# Exploring an antibody interface on C.SmaI

The target is C.SmaI, a control protein from Enterobacterales, and the binder is an antibody Fv.

Target sequence: MPDADICFMDIKEILAENVRSYRNINNLSQEQLAEISGLHRTYIGSVERKERNVTLSTLIILAKALNTSVPKLLTRQGLKNEQG

Starting Fv: VH: EVQLQQSGPELVQPGASVKISCKTSGYTFTDYAIHWVKQSHGKSLEWIGGISPYNGRISYKQSFKDKATLTVDKSSSTAYMELNSLTSEDSAVYYCATYYGKYWGQGTLVTVSA VL: DILLTQSPAILSVSPGERVSFSCRASQSVDDELHWFQQRINGSPRLLIEYVSTLQSGIPSRFSGSGSGTDFTLTINSVESEDIADYYCQQDYSNPQTFGSGTKLEIK

Predicted structure:
Amino acid sequence: MPDADICFMDIKEILAENVRSYRNINNLSQEQLAEISGLHRTYIGSVERKERNVTLSTLIILAKALNTSVPKLLTRQGLKNEQG
Amino acid sequence: EVQLQQSGPELVQPGASVKISCKTSGYTFTDYAIHWVKQSHGKSLEWIGGISPYNGRISYKQSFKDKATLTVDKSSSTAYMELNSLTSEDSAVYYCATYYGKYWGQGTLVTVSA
Amino acid sequence: DILLTQSPAILSVSPGERVSFSCRASQSVDDELHWFQQRINGSPRLLIEYVSTLQSGIPSRFSGSGSGTDFTLTINSVESEDIADYYCQQDYSNPQTFGSGTKLEIK
Repeated sequence: MPDADICFMDIKEILAENVRSYRNINNLSQEQLAEISGLHRTYIGSVERKERNVTLSTLIILAKALNTSVPKLLTRQGLKNEQG
Repeated sequence: EVQLQQSGPELVQPGASVKISCKTSGYTFTDYAIHWVKQSHGKSLEWIGGISPYNGRISYKQSFKDKATLTVDKSSSTAYMELNSLTSEDSAVYYCATYYGKYWGQGTLVTVSA
Repeated sequence: DILLTQSPAILSVSPGERVSFSCRASQSVDDELHWFQQRINGSPRLLIEYVSTLQSGIPSRFSGSGSGTDFTLTINSVESEDIADYYCQQDYSNPQTFGSGTKLEIK
């Protein structure tokens, strides 16, 4: 459980995890997501590696390509968990 | 607990078809793509294709486009792969996998003999 | 198709030794490179995803490294339970492909 200490969330981490999760849900490779979105494949890679801040316009493009919404891309959804 | 339970082994004659099932449990079926992998005796793993239960998006390795047909049944949380026009080269163990490859079925042995 | 070349085909080591498995891609796969273990008569088991992310339940003696085209799986102290075939796999581009595997044997 969280305690009174502030837990800082890395929005880049949340976006990266959600992009990967929604790609999987849609059965898309990283290369296919680039094709559908019109974004360069190295840009998609950099987003997924948590290396890039994205603009609102880019978030809208990604949400559309992934059949989801901008709020869902920026909210931890629990779509991928480590389970042992 | 996530589980993928595949249908049992098949012994079939050349020219026949077989439909392998992969019943999933322990997660929301539409949350992850299902992938199918072939492993011939003593050989490496070969990706056949994948299917999204969410929207039905399918991809095949080119060499399997006319060999394999992937489907899903959301009501039973089950994925299927049908292999047609079987030859001895189709004899292998076939796996389904989901959840980013973390969970695999136990494999289904298909033996094609005259 | 992206070819994954694993070397060597067989590693034969003593218990407690450090061992490294090599996987080389014919073109960059970014960080979409994953490692699997397959024991005899078993299904593949995901060890490491995205080059270096160790899966829960996998012993910490396993680690992965590399980038782009050259990747390494390392076991820092081999145990008898590690006898298996090891495969690298990429899902950067369809078709997904697996390496030919490296068999680990214990002397």

The Fv sits against a largely polar, helical surface. VH cradles the target's N24 to L28, where a helix ends in a loop, and also reaches L79 and K80 near the C-terminus. VL meets R20, R23 and R49 with acidic side chains and hydrogen bonds to Q30 and E31.

All structures here are modeled and all effects on binding are estimated from them, with no experimental test. Numbering runs sequentially along each chain, without an antibody numbering scheme. Binder residues are labeled VH or VL, and unlabeled residues belong to the target. Each mutant is built on and compared with the reference, the best design so far.

## The rim and the N24 helix end

VH Y103F + VL S56A is predicted to leave binding about the same. VH Y103, in CDR-H3, has no stable contact with the target, and neither does the phenylalanine. VL S56, in CDR-L2, only grazes E82, Q83 and G84, and alanine loses even that. Neither hydroxyl seems to be doing much, and although the salt bridge from VL E49 to K80 also disappears, the outcome barely shifts. The starting design remains the reference.

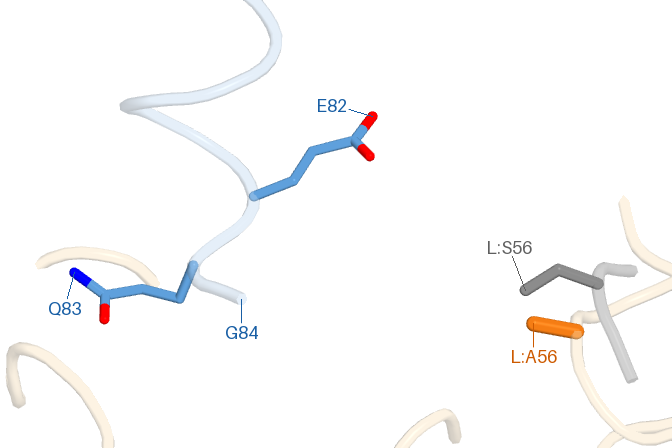
VL S56A near E82, Q83 and G84, with the old side chain in gray, the new one in orange and target residues in blue. The close-ups each come from a single predicted structure, whose polar contacts are dashed; the text counts only contacts that most of the models share.

VH A33L is predicted to impair binding severely. This CDR-H1 alanine nestles against N24 and N27, and its backbone hydrogen bonds to N24. With leucine, the Fv has no reliably modeled position on the target. The likely reason is space: a methyl group lets the backbone approach closely, while a larger, branched side chain would hold it off. Alanine stays.

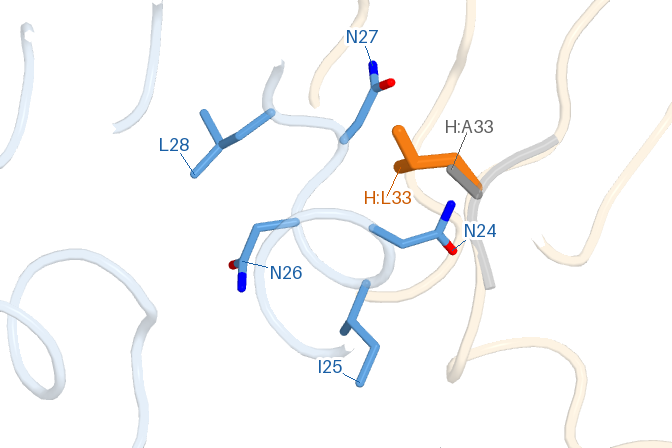
VH A33L laid onto the reference pose, beside N24 through L28.

VH D31S + VL N94D underperforms in silico. Both original residues are marginal, with VH D31 in CDR-H1 brushing N24 and I25, and VL N94 in CDR-L3 brushing S29 and Q32. The mutant's placement is uncertain, and such light contacts do not explain the decline or show which replacement causes it. Neither is kept.

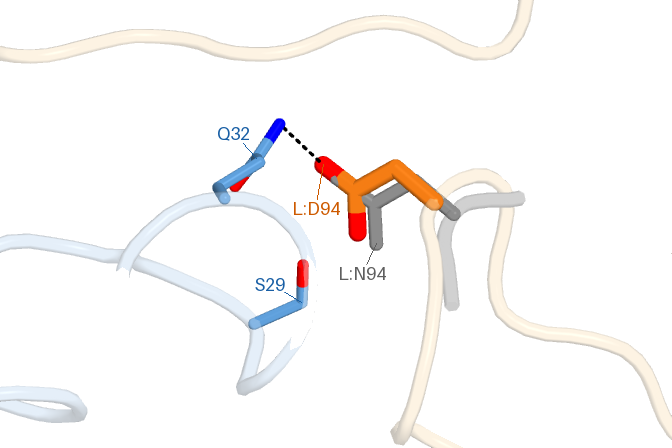
VL N94D next to S29 and Q32.

## CDR-H1 and the target's C-terminus

VH D31N + VH Y99G is predicted to bind more tightly. Where the aspartate only skimmed N24 and I25, VH N31 rests against E82 and hydrogen bonds to it. An amide can donate a hydrogen bond to a glutamate, which a carboxylate would tend to repel. In CDR-H3, VH Y99 gives up its contact with K80, and the glycine makes no lasting contact. This mutant alone cannot divide the credit, and both replacements enter the reference.

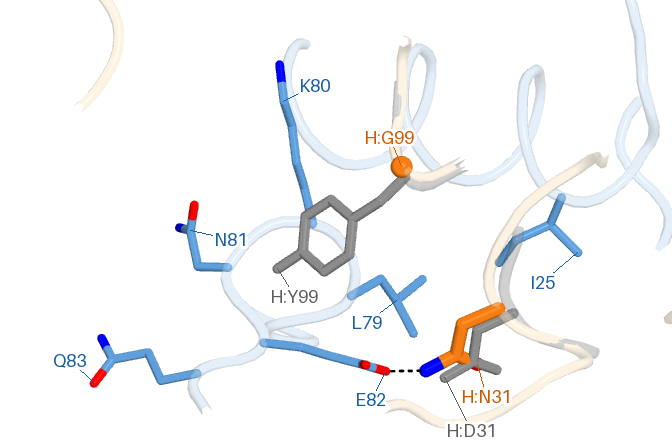
VH D31N + VH Y99G, with I25 and the stretch from L79 to Q83.

The reversion VH N31D is expected to hurt. The hydrogen bond and close contact with E82 vanish, and the aspartate returns to the fringe of N24 and I25. Because VH G99 is still present, this isolates position 31: asparagine is preferred in this background, probably because it can pair with E82. The contribution of the glycine remains unknown, and the reference keeps both.

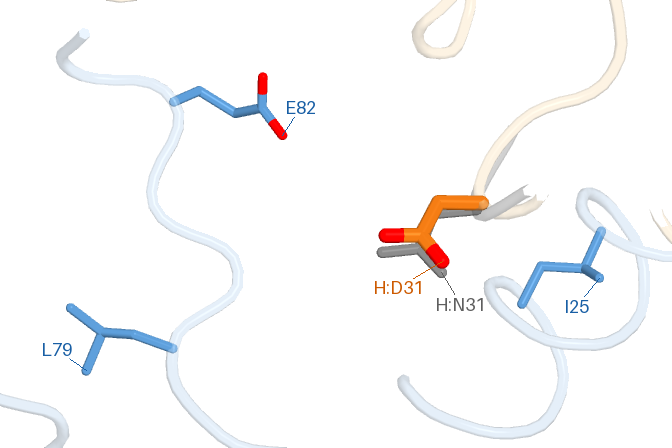
VH N31D among I25, L79 and E82.

With VH Y32S, binding is predicted to improve greatly. The CDR-H1 tyrosine hydrogen bonds to the backbone of L79 and leans on E82, whereas serine hydrogen bonds to N24 and touches Q83. Its neighbors gain too. The backbone of VH N31 bonds to Q83, VH A33 forms a backbone-to-backbone hydrogen bond with N24, and VH Y103 meets G84, although VH R57 loses a bond to the N27 backbone. Removing the ring plausibly lets both the helix end and the C-terminus settle closer to CDR-H1. This mutant becomes the reference.

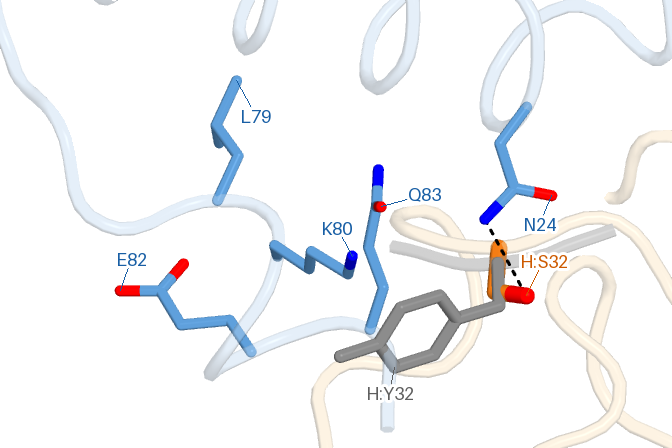
VH Y32S with N24, L79, K80, E82 and Q83.

## Around I25, R23 and S21

VH Y54N is predicted to be harmless, with no clear gain. Tyrosine and asparagine both lie against I25 from CDR-H2, so that contact apparently needs no aromatic ring. Elsewhere, VH Y100 trades a hydrogen bond to the R20 backbone for one to Q83. The reference is unchanged.

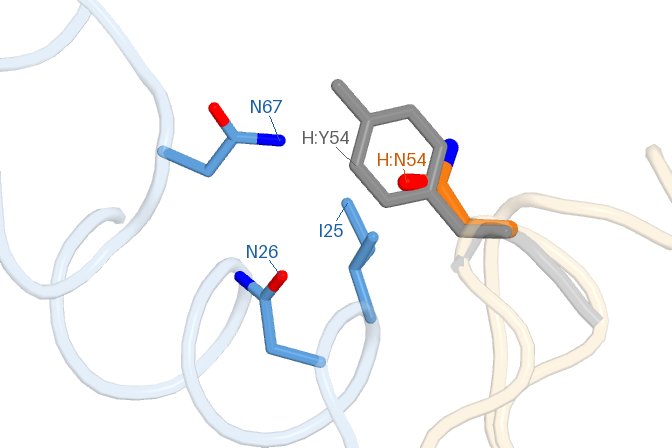
VH Y54N beside I25, N26 and N67.

VL E32D performs much like the reference in silico. This CDR-L1 glutamate forms a salt bridge with R23 and both touches and hydrogen bonds to Q30, but it also sits near the like charge of E48. The shorter aspartate keeps the R23 bridge and the acidic neighbor while losing Q30. The salt bridge from VL D31 to R20 and the contact of VH K102 with G84 also drop out. Shortening the acid leaves its mix of attraction and repulsion in place, and the replacement is not adopted.

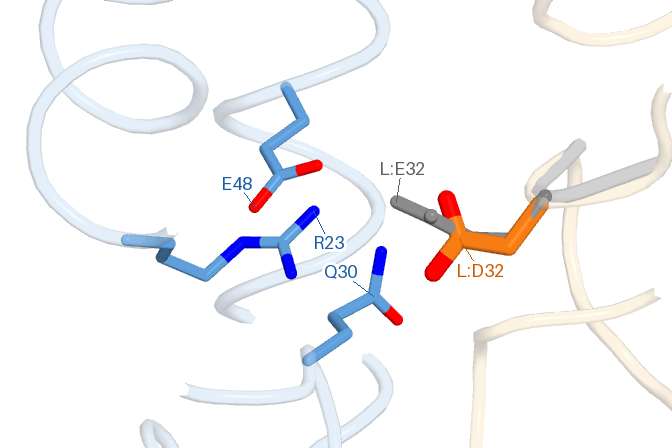
VL E32D with R23, Q30 and E48.

Little change in binding is expected from VH Y100T. The CDR-H3 tyrosine hydrogen bonds to the backbone at R20 and S21 and lies against N24. Threonine bonds to the backbone of G84 instead. VH T98 also picks up the G84 backbone and VH Y54 that of N67, while VH K102 loses touch with G84. The new bonds may compensate for the old ones, and tyrosine stays in the reference.

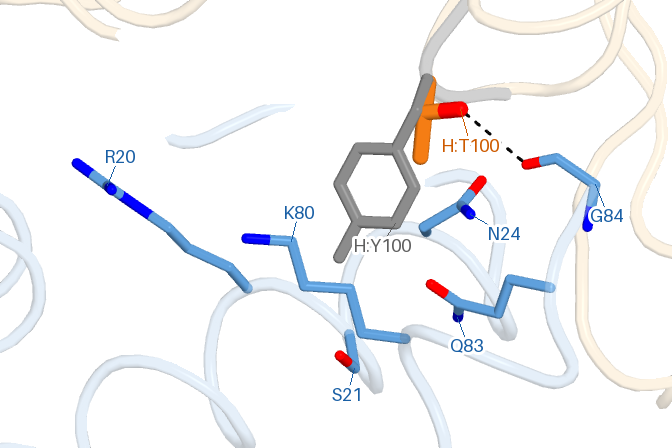
VH Y100T with R20, S21, N24, K80, Q83 and G84.

## The N27 loop and the patch around Q30

VH S59V + VL D30K is predicted to bind far more weakly. VH S59, in CDR-H2, hydrogen bonds to N27, but valine has no hydroxyl and only grazes N27 and Q32. VL D30, in CDR-L1, hydrogen bonds to Q30 and forms a salt bridge with R49, while lysine finds no stable partner. VL Y92 also loses its backbone bond to E31 and VL S93 its close contact there, though VH R57 regains a bond to the N27 backbone. Putting a positive charge near R49 is a plausible cause, but the valine may share the blame. Both are discarded.

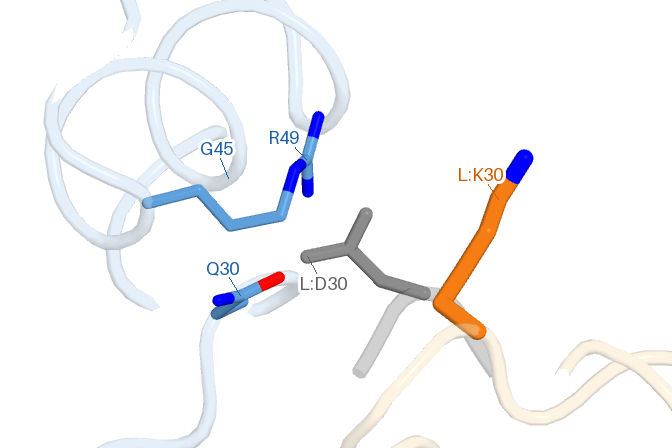
VL D30K near Q30, G45 and R49.

VH R57K makes no appreciable difference to predicted binding. Either residue at this CDR-H2 position rests on L28 and bonds to N27 through its own backbone, so the long side chains seem interchangeable. Lysine adds a hydrogen bond to the N27 backbone, while VH S59 loses its bond to N27. The reference retains arginine.

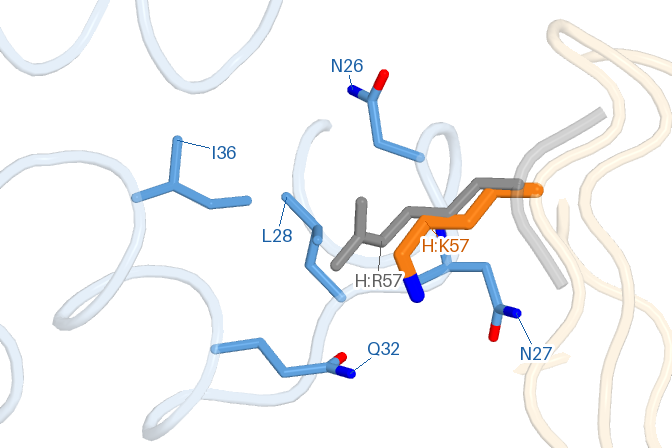
VH R57K with N26, N27, L28, Q32 and I36.

VL E32N outperforms the reference in silico. Asparagine keeps the hydrogen bond to Q30, gives up the salt bridge with R23 and removes the negative charge near E48. Nearby, VL Y92 gains contact with E31. Aspartate is almost the same size and brought no benefit, which points to charge: relief from E48 seems to be worth more than the bridge to R23. A salt bridge has to be judged together with the charges around it. VL N32 is carried forward.

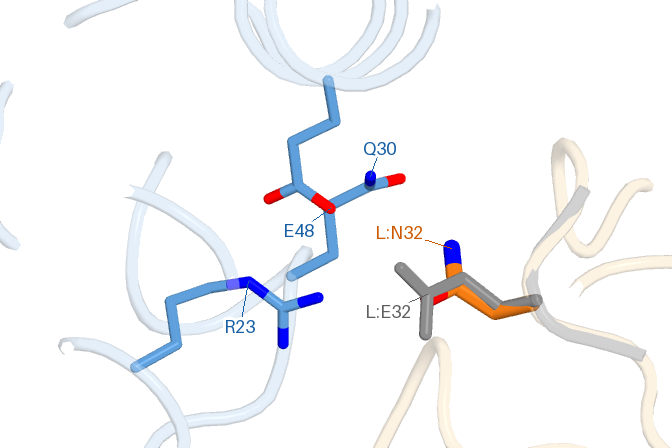
VL E32N with R23, Q30 and E48.

## CDR-H2 and the neighbors of Q83

VH S52L + VH T98I is predicted to be very harmful. VH S52, in CDR-H2, hydrogen bonds to the I25 backbone and fits against N26, while VH T98, at the base of CDR-H3, is only in passing contact with Q83 and G84. Both hydroxyls give way to bulkier hydrocarbon, and the mutant yields no trustworthy binding arrangement. Crowding and a lost hydrogen bond at position 52 would explain this, but neither replacement is tested alone. The reference stands.

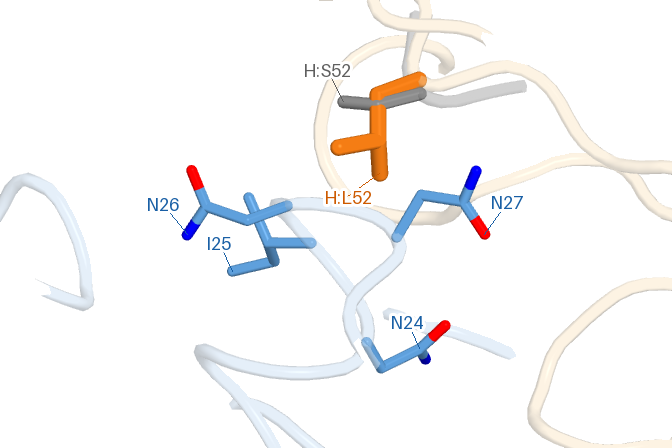
VH S52L laid onto the reference pose, beside N24 through N27.

Restoring tyrosine with VH S32Y is predicted to impair binding. It recovers the hydrogen bond to the L79 backbone at the cost of serine's contacts with N24 and Q83. VH Y27 and VH N31 both lose their hold on Q83, including the latter's backbone bond. This supports the idea that a small residue here makes room for its neighbors to engage the C-terminus. Serine is kept.

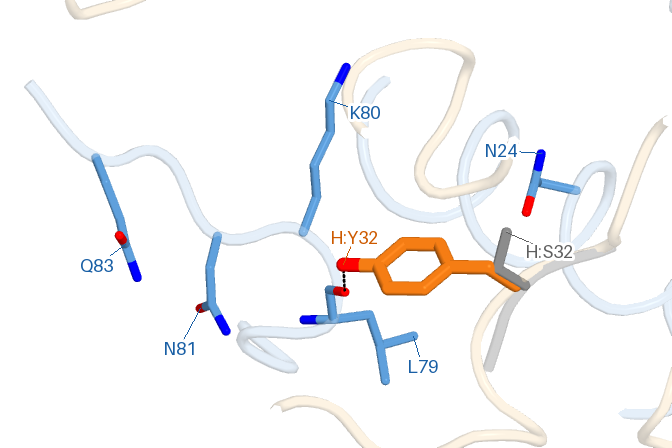
VH S32Y with N24, L79, K80, N81 and Q83.

VH S59T is expected neither to help nor to hurt. Threonine preserves the hydroxyl and the hydrogen bond to N27, with VH N31 losing some contact with Q83 elsewhere. Threonine is close to valine in shape, so branching alone is unlikely to explain the earlier result for VH S59V + VL D30K. The reference keeps serine.

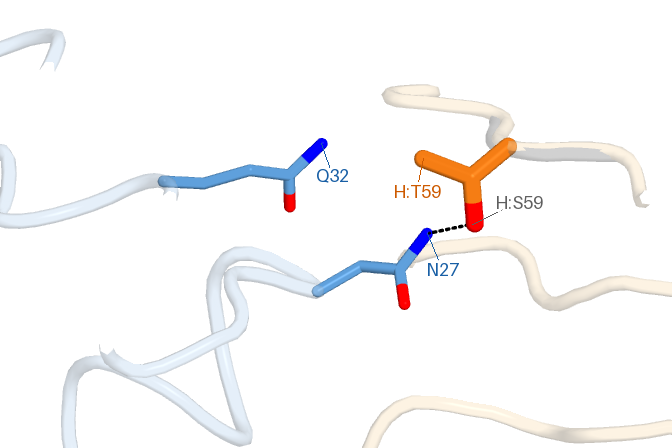
VH S59T next to N27 and Q32.

For VH Y27R + VH S59D, predicted binding is about level with the reference. VH Y27, in CDR-H1, lies along E82, Q83 and G84, and arginine substitutes a hydrogen bond to the E82 backbone. VH D59 bonds to Q32 in place of N27, and VH N31 again loses some contact with Q83. Each position finds another polar partner, though opposing effects could be canceling. Neither replacement is retained.

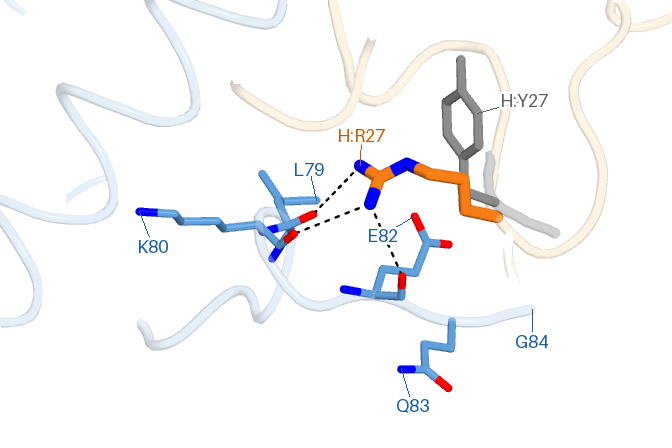
VH Y27R with L79, K80, E82, Q83 and G84.

## The resulting Fv

The best design overall carries VH D31N + VH Y32S + VH Y99G + VL E32N. It is predicted to bind far more tightly than the starting Fv, and its interface is modeled with confidence.

Final Fv: VH: EVQLQQSGPELVQPGASVKISCKTSGYTFTNSAIHWVKQSHGKSLEWIGGISPYNGRISYKQSFKDKATLTVDKSSSTAYMELNSLTSEDSAVYYCATGYGKYWGQGTLVTVSA VL: DILLTQSPAILSVSPGERVSFSCRASQSVDDNLHWFQQRINGSPRLLIEYVSTLQSGIPSRFSGSGSGTDFTLTINSVESEDIADYYCQQDYSNPQTFGSGTKLEIK

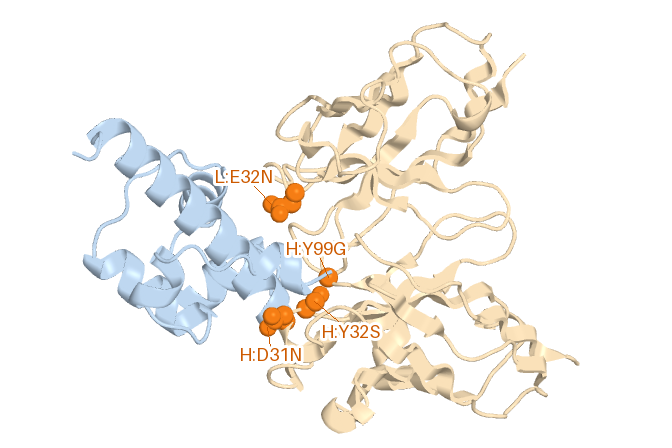
The final complex, with the target in pale blue, the binder in pale orange and side chains that differ from the start as orange spheres.

## What this target wants

The predictions favor small, polar residues close to the helix end at N24 to N27. Serine at VH 32 bonds to N24 and appears to make room for Q83, alanine at VH 33 lets the backbone reach N24, and serine at VH 52 bonds to the I25 backbone. Beside them, asparagine at VH 31 suits E82 better than aspartate does.

On the VL side, the favored design keeps acids at VL 30, VL 31 and VL 49, facing R49, R20 and K80, while VL Y92 and VL S93 hold E31. At VL 32, the models prefer a neutral amide that bonds to Q30 without placing a charge near E48. VH 54, VH 57, VH 59 and VH 100 tolerate at least some alternatives that can still hydrogen bond.

The predictions argue against bulk at VH 32 and VH 33 and against acids at VH 31 and VL 32. With less certainty, since they appear only in paired replacements, they also discourage a large hydrophobic residue at VH 52 and a positive charge at VL 30.